Engineer: A tryptophan sits on one strand of the target site, in a patch that also holds tyrosines, prolines and a pair of arginines. The target is a putative PadR family transcriptional regulator from Microcystis, and the design is a 94-residue minibinder.

Target: MFNRQKNEKNESQDLSTLEECLLTLLAAESPSRQPRGMYGLEFTDAIAKASQEKRKISYGSLYPALHRMEERGLISSKWGYEATGPRRKYYIITPKGREIYRQVQEFRSNLIPCALEIYGVHCLANRESDLKSEIEIV

Starting design: SGEIKKLLDKYGKLNVEVFAKIKKYAAEGGHKEKLKKLNKLAARIFDHMEEALKMHAAVKKGKDSEKARKDREKKMKKLVKKRKEAQKELDALN

This is the structural model for those sequences.
Amino acid sequence: MFNRQKNEKNESQDLSTLEECLLTLLAAESPSRQPRGMYGLEFTDAIAKASQEKRKISYGSLYPALHRMEERGLISSKWGYEATGPRRKYYIITPKGREIYRQVQEFRSNLIPCALEIYGVHCLANRESDLKSEIEIV
Amino acid sequence: SGEIKKLLDKYGKLNVEVFAKIKKYAAEGGHKEKLKKLNKLAARIFDHMEEALKMHAAVKKGKDSEKARKDREKKMKKLVKKRKEAQKELDALN
């Protein structure tokens, strides 16, 4: 009945730059009972706009990335309709995809503090003990 | 391979053309039969793209036997032909 991997929430994901962009775009939608998601043209338009037209992602790169992400369970797809428009294939983020996105954000957020510990704050290297003795910062 | 990615790009562009016509005719009104045909065409285009995506994934996994390569070439020729057929069908719906 249930087919779960034991460590899927702690799975280290080596996402390509494009896959991170796609996951970021989908994660921006707050969880809801009726998620909208995005379809192919919206991904390419969003990336072009966000890069000030310096990045134009081909469909030959987009769709394989979406396919790999769906195979990995990070996203799912469904056929949907605009209110007055055509049937389109929408992609939505899964709970696993949101967890992987959170892990990527956490890692990137941690890079700067780690670098500051190396480059700019020598006295904080001794913070395992004597917090009061670590007043001076170089 | 690079050939499969080029085919996927051509299918993606064809899909955009189909949706552009759907948007145009929906805005004009009175094109119910054209819109019905265009929606079916969009679905078929995506089915073909899924076949190409599965083939692309298999190539990335290093399935390079002579049999696999020949089967891939046959599928490539078939998908190229079906893209051209879909393009003609789209052009006929002007």

Analyst: Every structure and every effect on binding here is computed by a model, not measured. The binder meets the site with its first two helices.

Engineer: Is G12->L/A43->I a favourable change for binding?

Analyst: No, it is predicted to be strongly unfavourable. The binder's G12, on helix 1, only grazes the target's Y59 and Y63, while A43, on helix 2, grazes the target's W79 and R87. With both enlarged, the model cannot place the binder reliably. Crowding is plausible, though either mutation could be responsible.

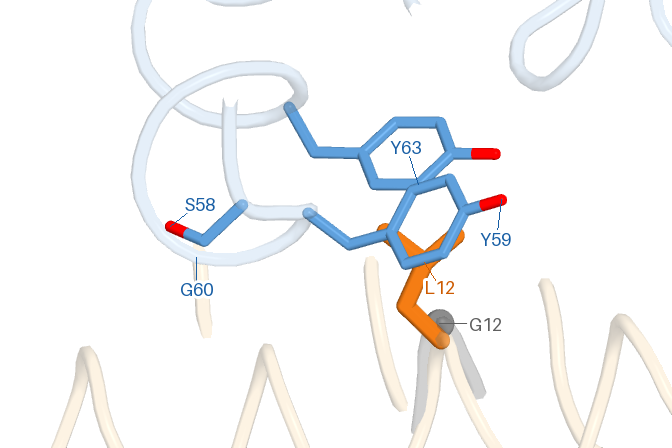
G12->L laid onto the earlier pose, with the old side chain gray, the new one orange, and target S58, Y59, G60 and Y63 blue. In every panel, a dashed line is a polar contact in that particular model; the discussion ignores those that don't recur across predictions.

Engineer: Say whether G12->L/F19->E raises binding.

Analyst: It doesn't; it lowers predicted binding. The binder's F19, on helix 1, lies against the target loop of P86, R87 and R88, and the mutant has no dependable pose. Both mutants so far share L12, which casts suspicion on bulk there without isolating it.

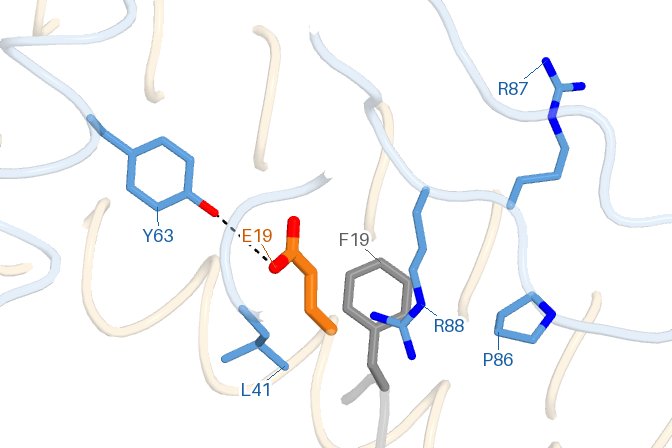
F19->E with target L41, Y63, P86, R87 and R88.

Engineer: Would D9->K/N39->L help or hurt the interaction?

Analyst: Hurt, and badly, in the prediction. The binder's D9, on helix 1, and N39, on helix 2, hydrogen-bond to the target backbone at Y59 and R87 respectively. Lysine cannot accept a hydrogen bond as aspartate does, and leucine's side chain forms none. That may be why the docking becomes uncertain.

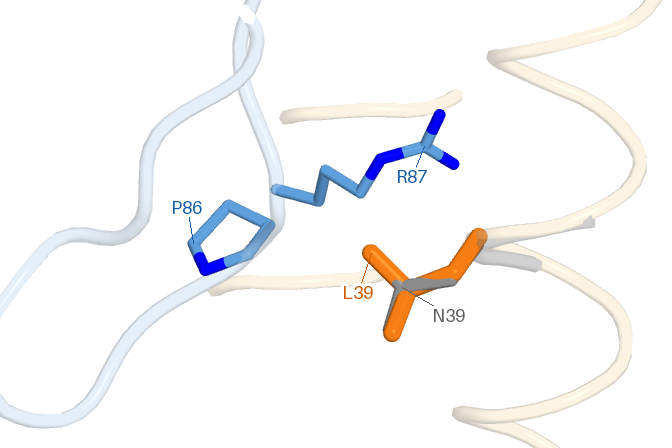
N39->L laid onto the earlier pose, with target P86 and R87.

Engineer: I need a binder at least as good as the start. Does K13->M clear that bar?

Analyst: Yes, it is predicted to surpass it, and becomes the best design so far. Both side chains reach from helix 1 to rest on the target's Y59. An uncharged, flexible methionine may suit that aromatic ring, but the contact itself is unchanged.

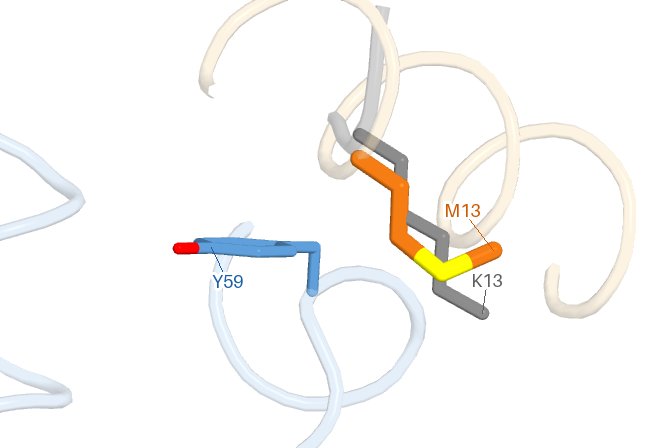
K13->M beside target Y59.

Engineer: L53->H would impair recognition of the target. True?

Analyst: True, predicted recognition is severely impaired. The binder's L53, on helix 2, nestles among Y63, P64 and H67 of a target helix. With histidine, no convincing complex emerges, perhaps because a flat, polar ring fits that spot poorly.

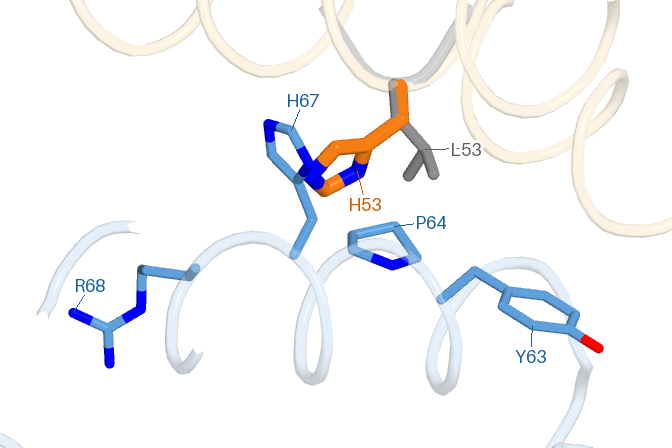
L53->H laid onto the earlier pose, with target Y63, P64, H67 and R68.

Engineer: Could you say whether F46->W is favourable?

Analyst: Yes, highly favourable in the model, and this mutant is now the best design so far. On helix 2, both rings contact the target's Y63, W79 and K89. The larger indole probably covers more of the two aromatics and the lysine's hydrocarbon stem, improving the fit with the same partners.

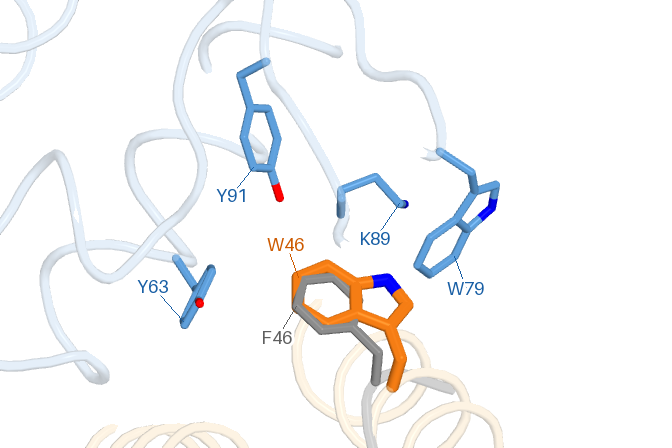
F46->W with target Y63, W79, K89 and Y91.

Engineer: Does D9->N/F19->Y raise binding?

Analyst: It doesn't; predicted binding is flat, so neither is kept. The binder's N9 retains the hydrogen bond to the target's Y59 backbone, suggesting that the charge is dispensable. Its Y19 keeps the loop contacts and adds a hydrogen bond to the target's R87 backbone, with no net gain for the pair.

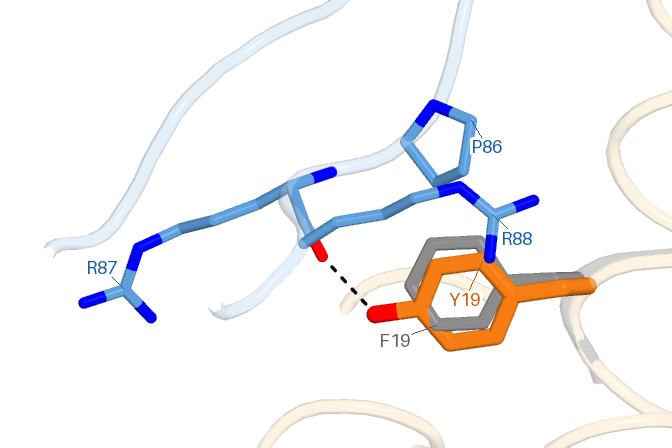
F19->Y with target P86, R87 and R88.

Engineer: Would L35->I help or hurt?

Analyst: Neither, really, by the prediction, and L35 stays. This helix 2 position loses a faint touch on the target's T84. Elsewhere, the binder's N39 trades contact with target P86 for a hydrogen bond to the R87 backbone. The binder's K23 settles on P86, close to the like charge of target R88.

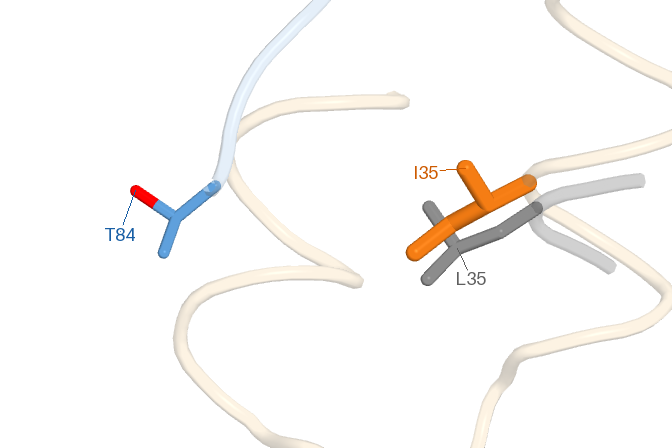
L35->I beside target T84.

Engineer: Is M13->K at least as good as the best design so far?

Analyst: Yes, it matches it in the model. The restored lysine still leans on the target's Y59. Methionine's earlier advantage does not show now that the binder has W46, and the contacts don't explain why. M13 is retained.

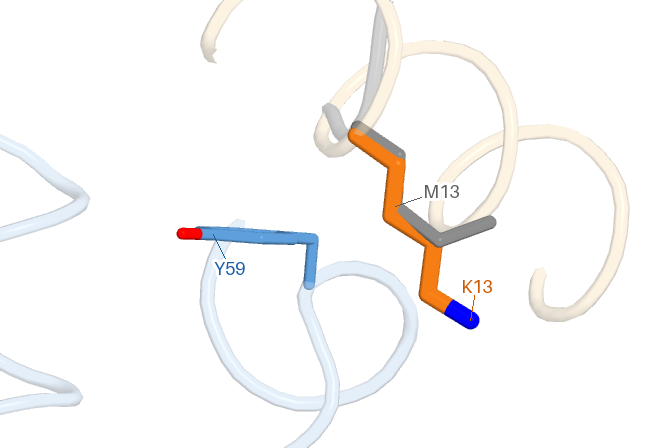
M13->K beside target Y59.

Engineer: L53->Q would impair recognition. True?

Analyst: True, the computed loss is large. Leucine's fit against the target's Y63, P64 and H67 gives way to an uncertain pose. Glutamine is flexible and near leucine in size, so polarity or the loss of the branched shape is a likelier cause than bulk.

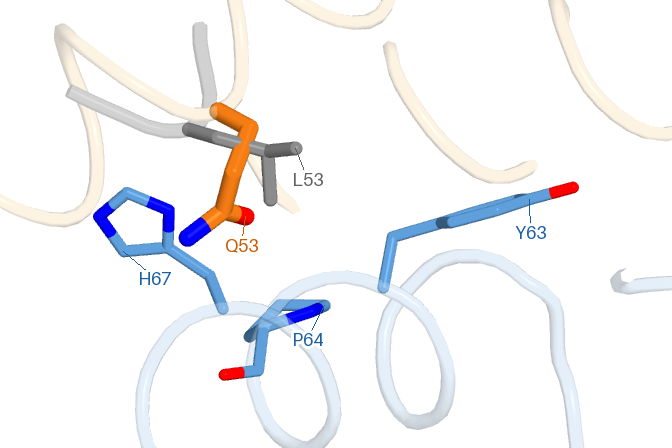
L53->Q with target Y63, P64 and H67.

Engineer: Is K61->G a favourable change?

Analyst: It is predicted to be neutral, and is not carried forward. The binder's K61, on helix 2, forms a salt bridge with the target's E71, whereas glycine makes no lasting contact. The bridge seems to contribute little, as is common when water competes for both charges.

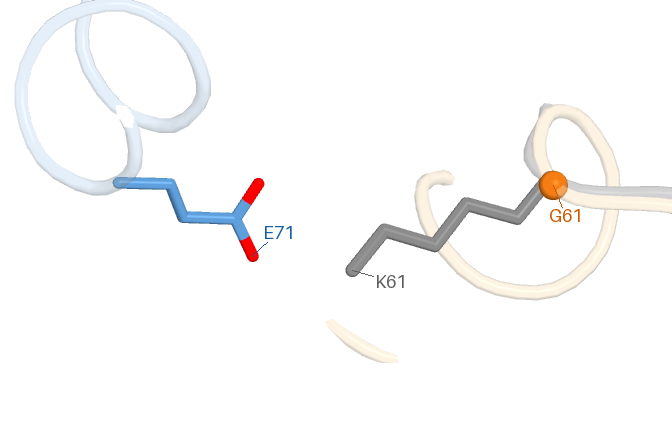
K61->G beside target E71.

Engineer: Say whether D9->E/A57->R raises binding.

Analyst: It doesn't; predicted binding drops sharply, and no reliable pose remains. Glutamate's extra carbon could misplace the hydrogen bond to the target's Y59 backbone. Arginine could crowd the target's H67 and E71, which the small A57 on binder helix 2 only brushes. The two effects cannot be separated here.

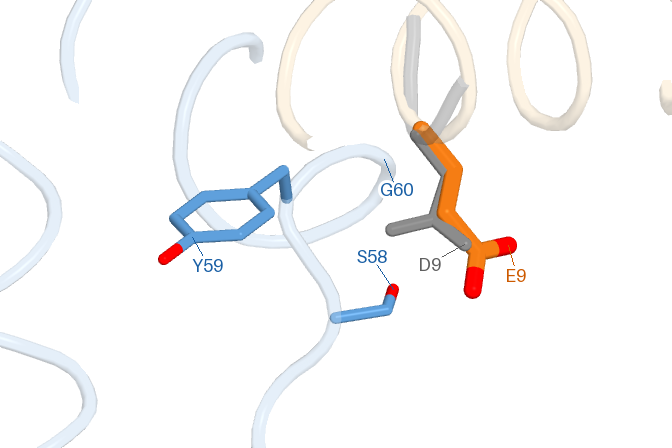
D9->E laid onto the earlier pose, with target S58, Y59 and G60.

Engineer: Would K61->H help or hurt the interaction?

Analyst: Neither, in the model, so K61 stays. The salt bridge to the target's E71 dwindles to a glancing contact. Together with the glycine mutant, this suggests that the interface depends little on this position.

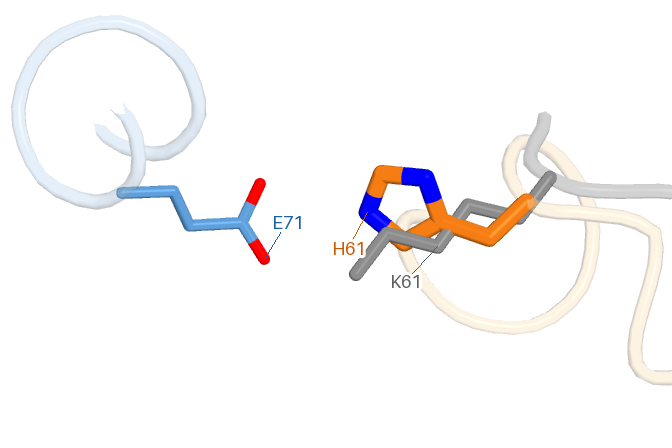
K61->H beside target E71.

Engineer: I need to match the best design so far. Does N39->L alone clear that bar?

Analyst: No, it is predicted to fall far short. In the best design so far, N39 rests against the target's P86, and in some related designs it hydrogen-bonds to the target's R87 backbone. Leucine leaves the docking unresolved. A polar amide probably suits the loop's exposed backbone better than a hydrocarbon of similar size.

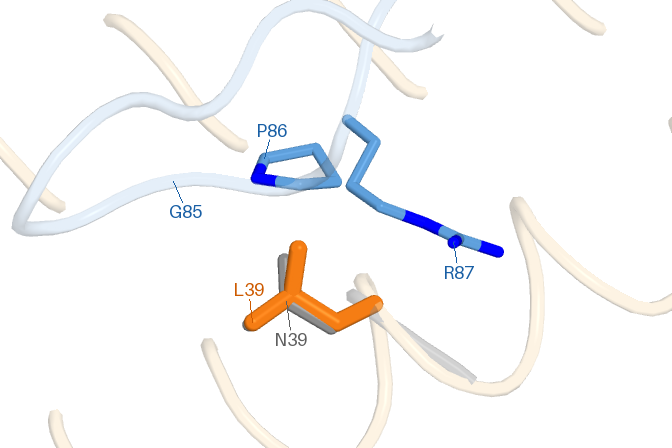
N39->L laid onto the earlier pose, with target G85, P86 and R87.

Engineer: K5->S/K23->D would impair recognition. True?

Analyst: Not true; recognition is expected to improve, making this the best design so far. Both positions lie on helix 1. Serine touches the target's G60 as lysine did. The binder's K23 has no consistent partner, but D23 forms a salt bridge with the target's R88. Matching that positive charge is an appealing explanation, though neither mutation is seen alone.

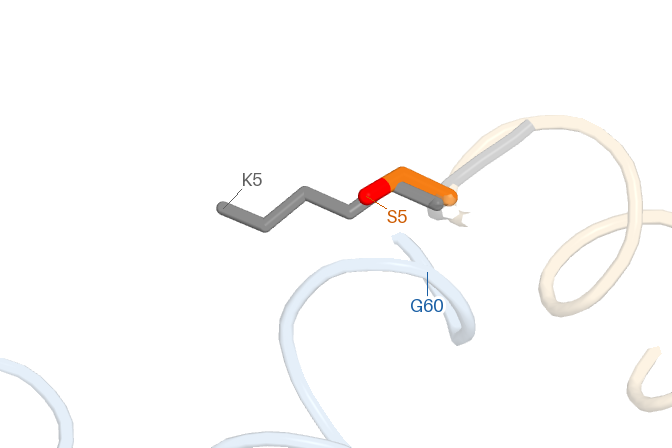
K5->S beside target G60.

Engineer: Could you say whether F19->D/K61->T is favourable?

Analyst: Neither favourable nor harmful, as computed, and the pair is not kept. The binder's position 19 exchanges its packing against target P86, R87 and R88 for a salt bridge with R88, which may compensate. Position 61 has no stable target contact here with either side chain.

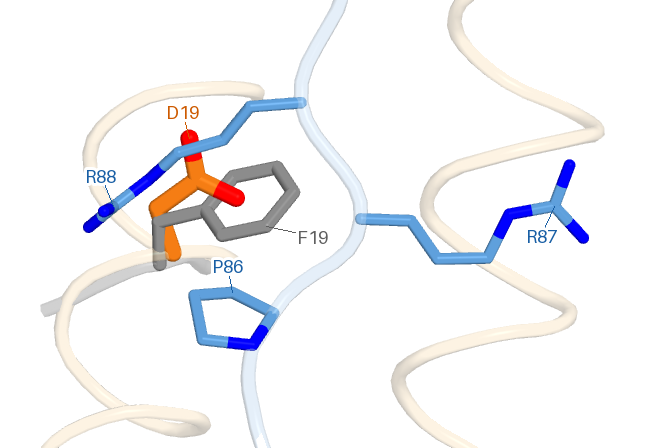
F19->D with target P86, R87 and R88.

Engineer: Does I22->Y raise binding?

Analyst: It doesn't; modelled binding is level, and I22 stays. From helix 1, tyrosine keeps the contact with target P86, reaches G85 and hydrogen-bonds to its backbone. Meanwhile the binder's V16 loses target L41, its F19 loses target R87, and its D23 loses the bridge to target R88. The gains and losses may cancel.

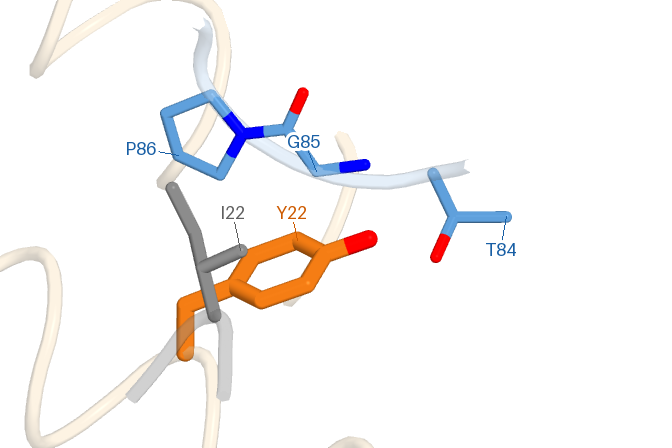
I22->Y with target T84, G85 and P86.

Engineer: Would L53->Y/A57->I help or hurt?

Analyst: Hurt, by a wide predicted margin. Both mutations add bulk facing the target helix, where the binder's L53 meets Y63, P64 and H67 and its A57 skims H67. The model finds no trustworthy arrangement. This agrees with the other L53 mutants, although isoleucine may contribute.

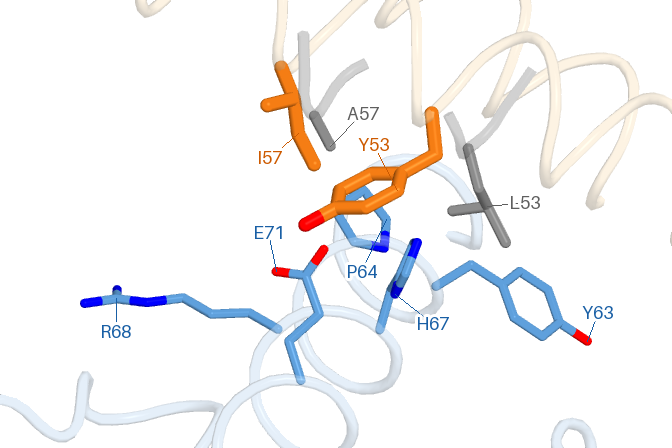
L53->Y/A57->I with target Y63, P64, H67, R68 and E71.

Engineer: Is S5->K/W46->F at least as good as the best design so far?

Analyst: No, it falls short in the prediction. The binder's position 5 still touches target G60, and position 46 still meets target Y63, W79 and K89. The earlier single mutation at 46 points to the smaller ring as the likely cause, but the lysine may share in the loss.

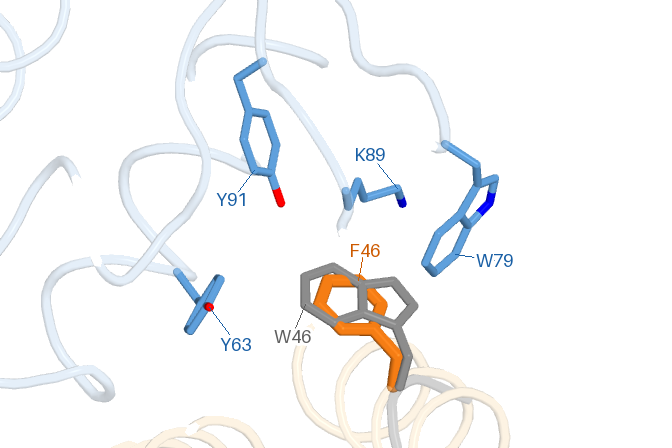
W46->F with target Y63, W79, K89 and Y91.

Engineer: Which design comes out best overall?

Analyst: The one carrying K5->S/K13->M/K23->D/F46->W. It ranks far above the start in predicted binding, and its interface is modelled with confidence.

Its sequence: SGEISKLLDKYGMLNVEVFAKIDKYAAEGGHKEKLKKLNKLAARIWDHMEEALKMHAAVKKGKDSEKARKDREKKMKKLVKKRKEAQKELDALN

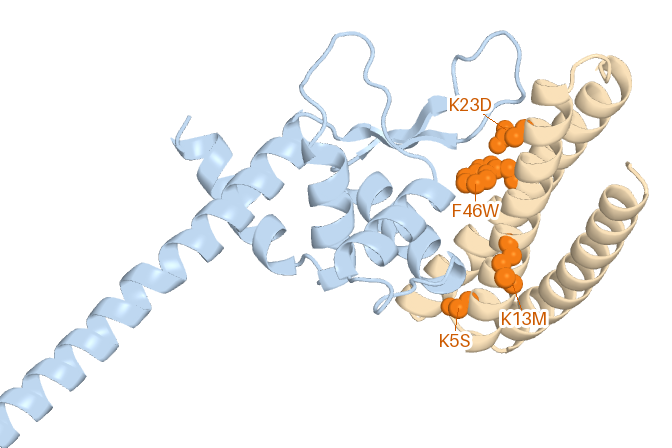
The whole final complex, with the target pale blue, the binder pale orange and the side chains that differ from the start as orange spheres.

Engineer: What does this target want from a binder?

Analyst: The predictions favour two hydrophobic anchors on helix 2. One is tryptophan at 46, against the target's Y63, W79 and K89. The other is leucine at 53, against the target's Y63, P64 and H67. They also favour the polar asparagine at 39 beside the target's P86 loop.

On helix 1, they favour a short hydrogen-bonding side chain at 9, aspartate or asparagine, for the target's Y59 backbone. Aspartate at 23, facing target R88, is favoured in company with serine at 5. Methionine at 13 helps in one background only, while positions 19, 22, 35 and 61 each accept some change.

The predictions argue against histidine or glutamine at 53 and leucine at 39. They also suggest keeping 12, 43 and 57 small, though that evidence comes only from paired mutations.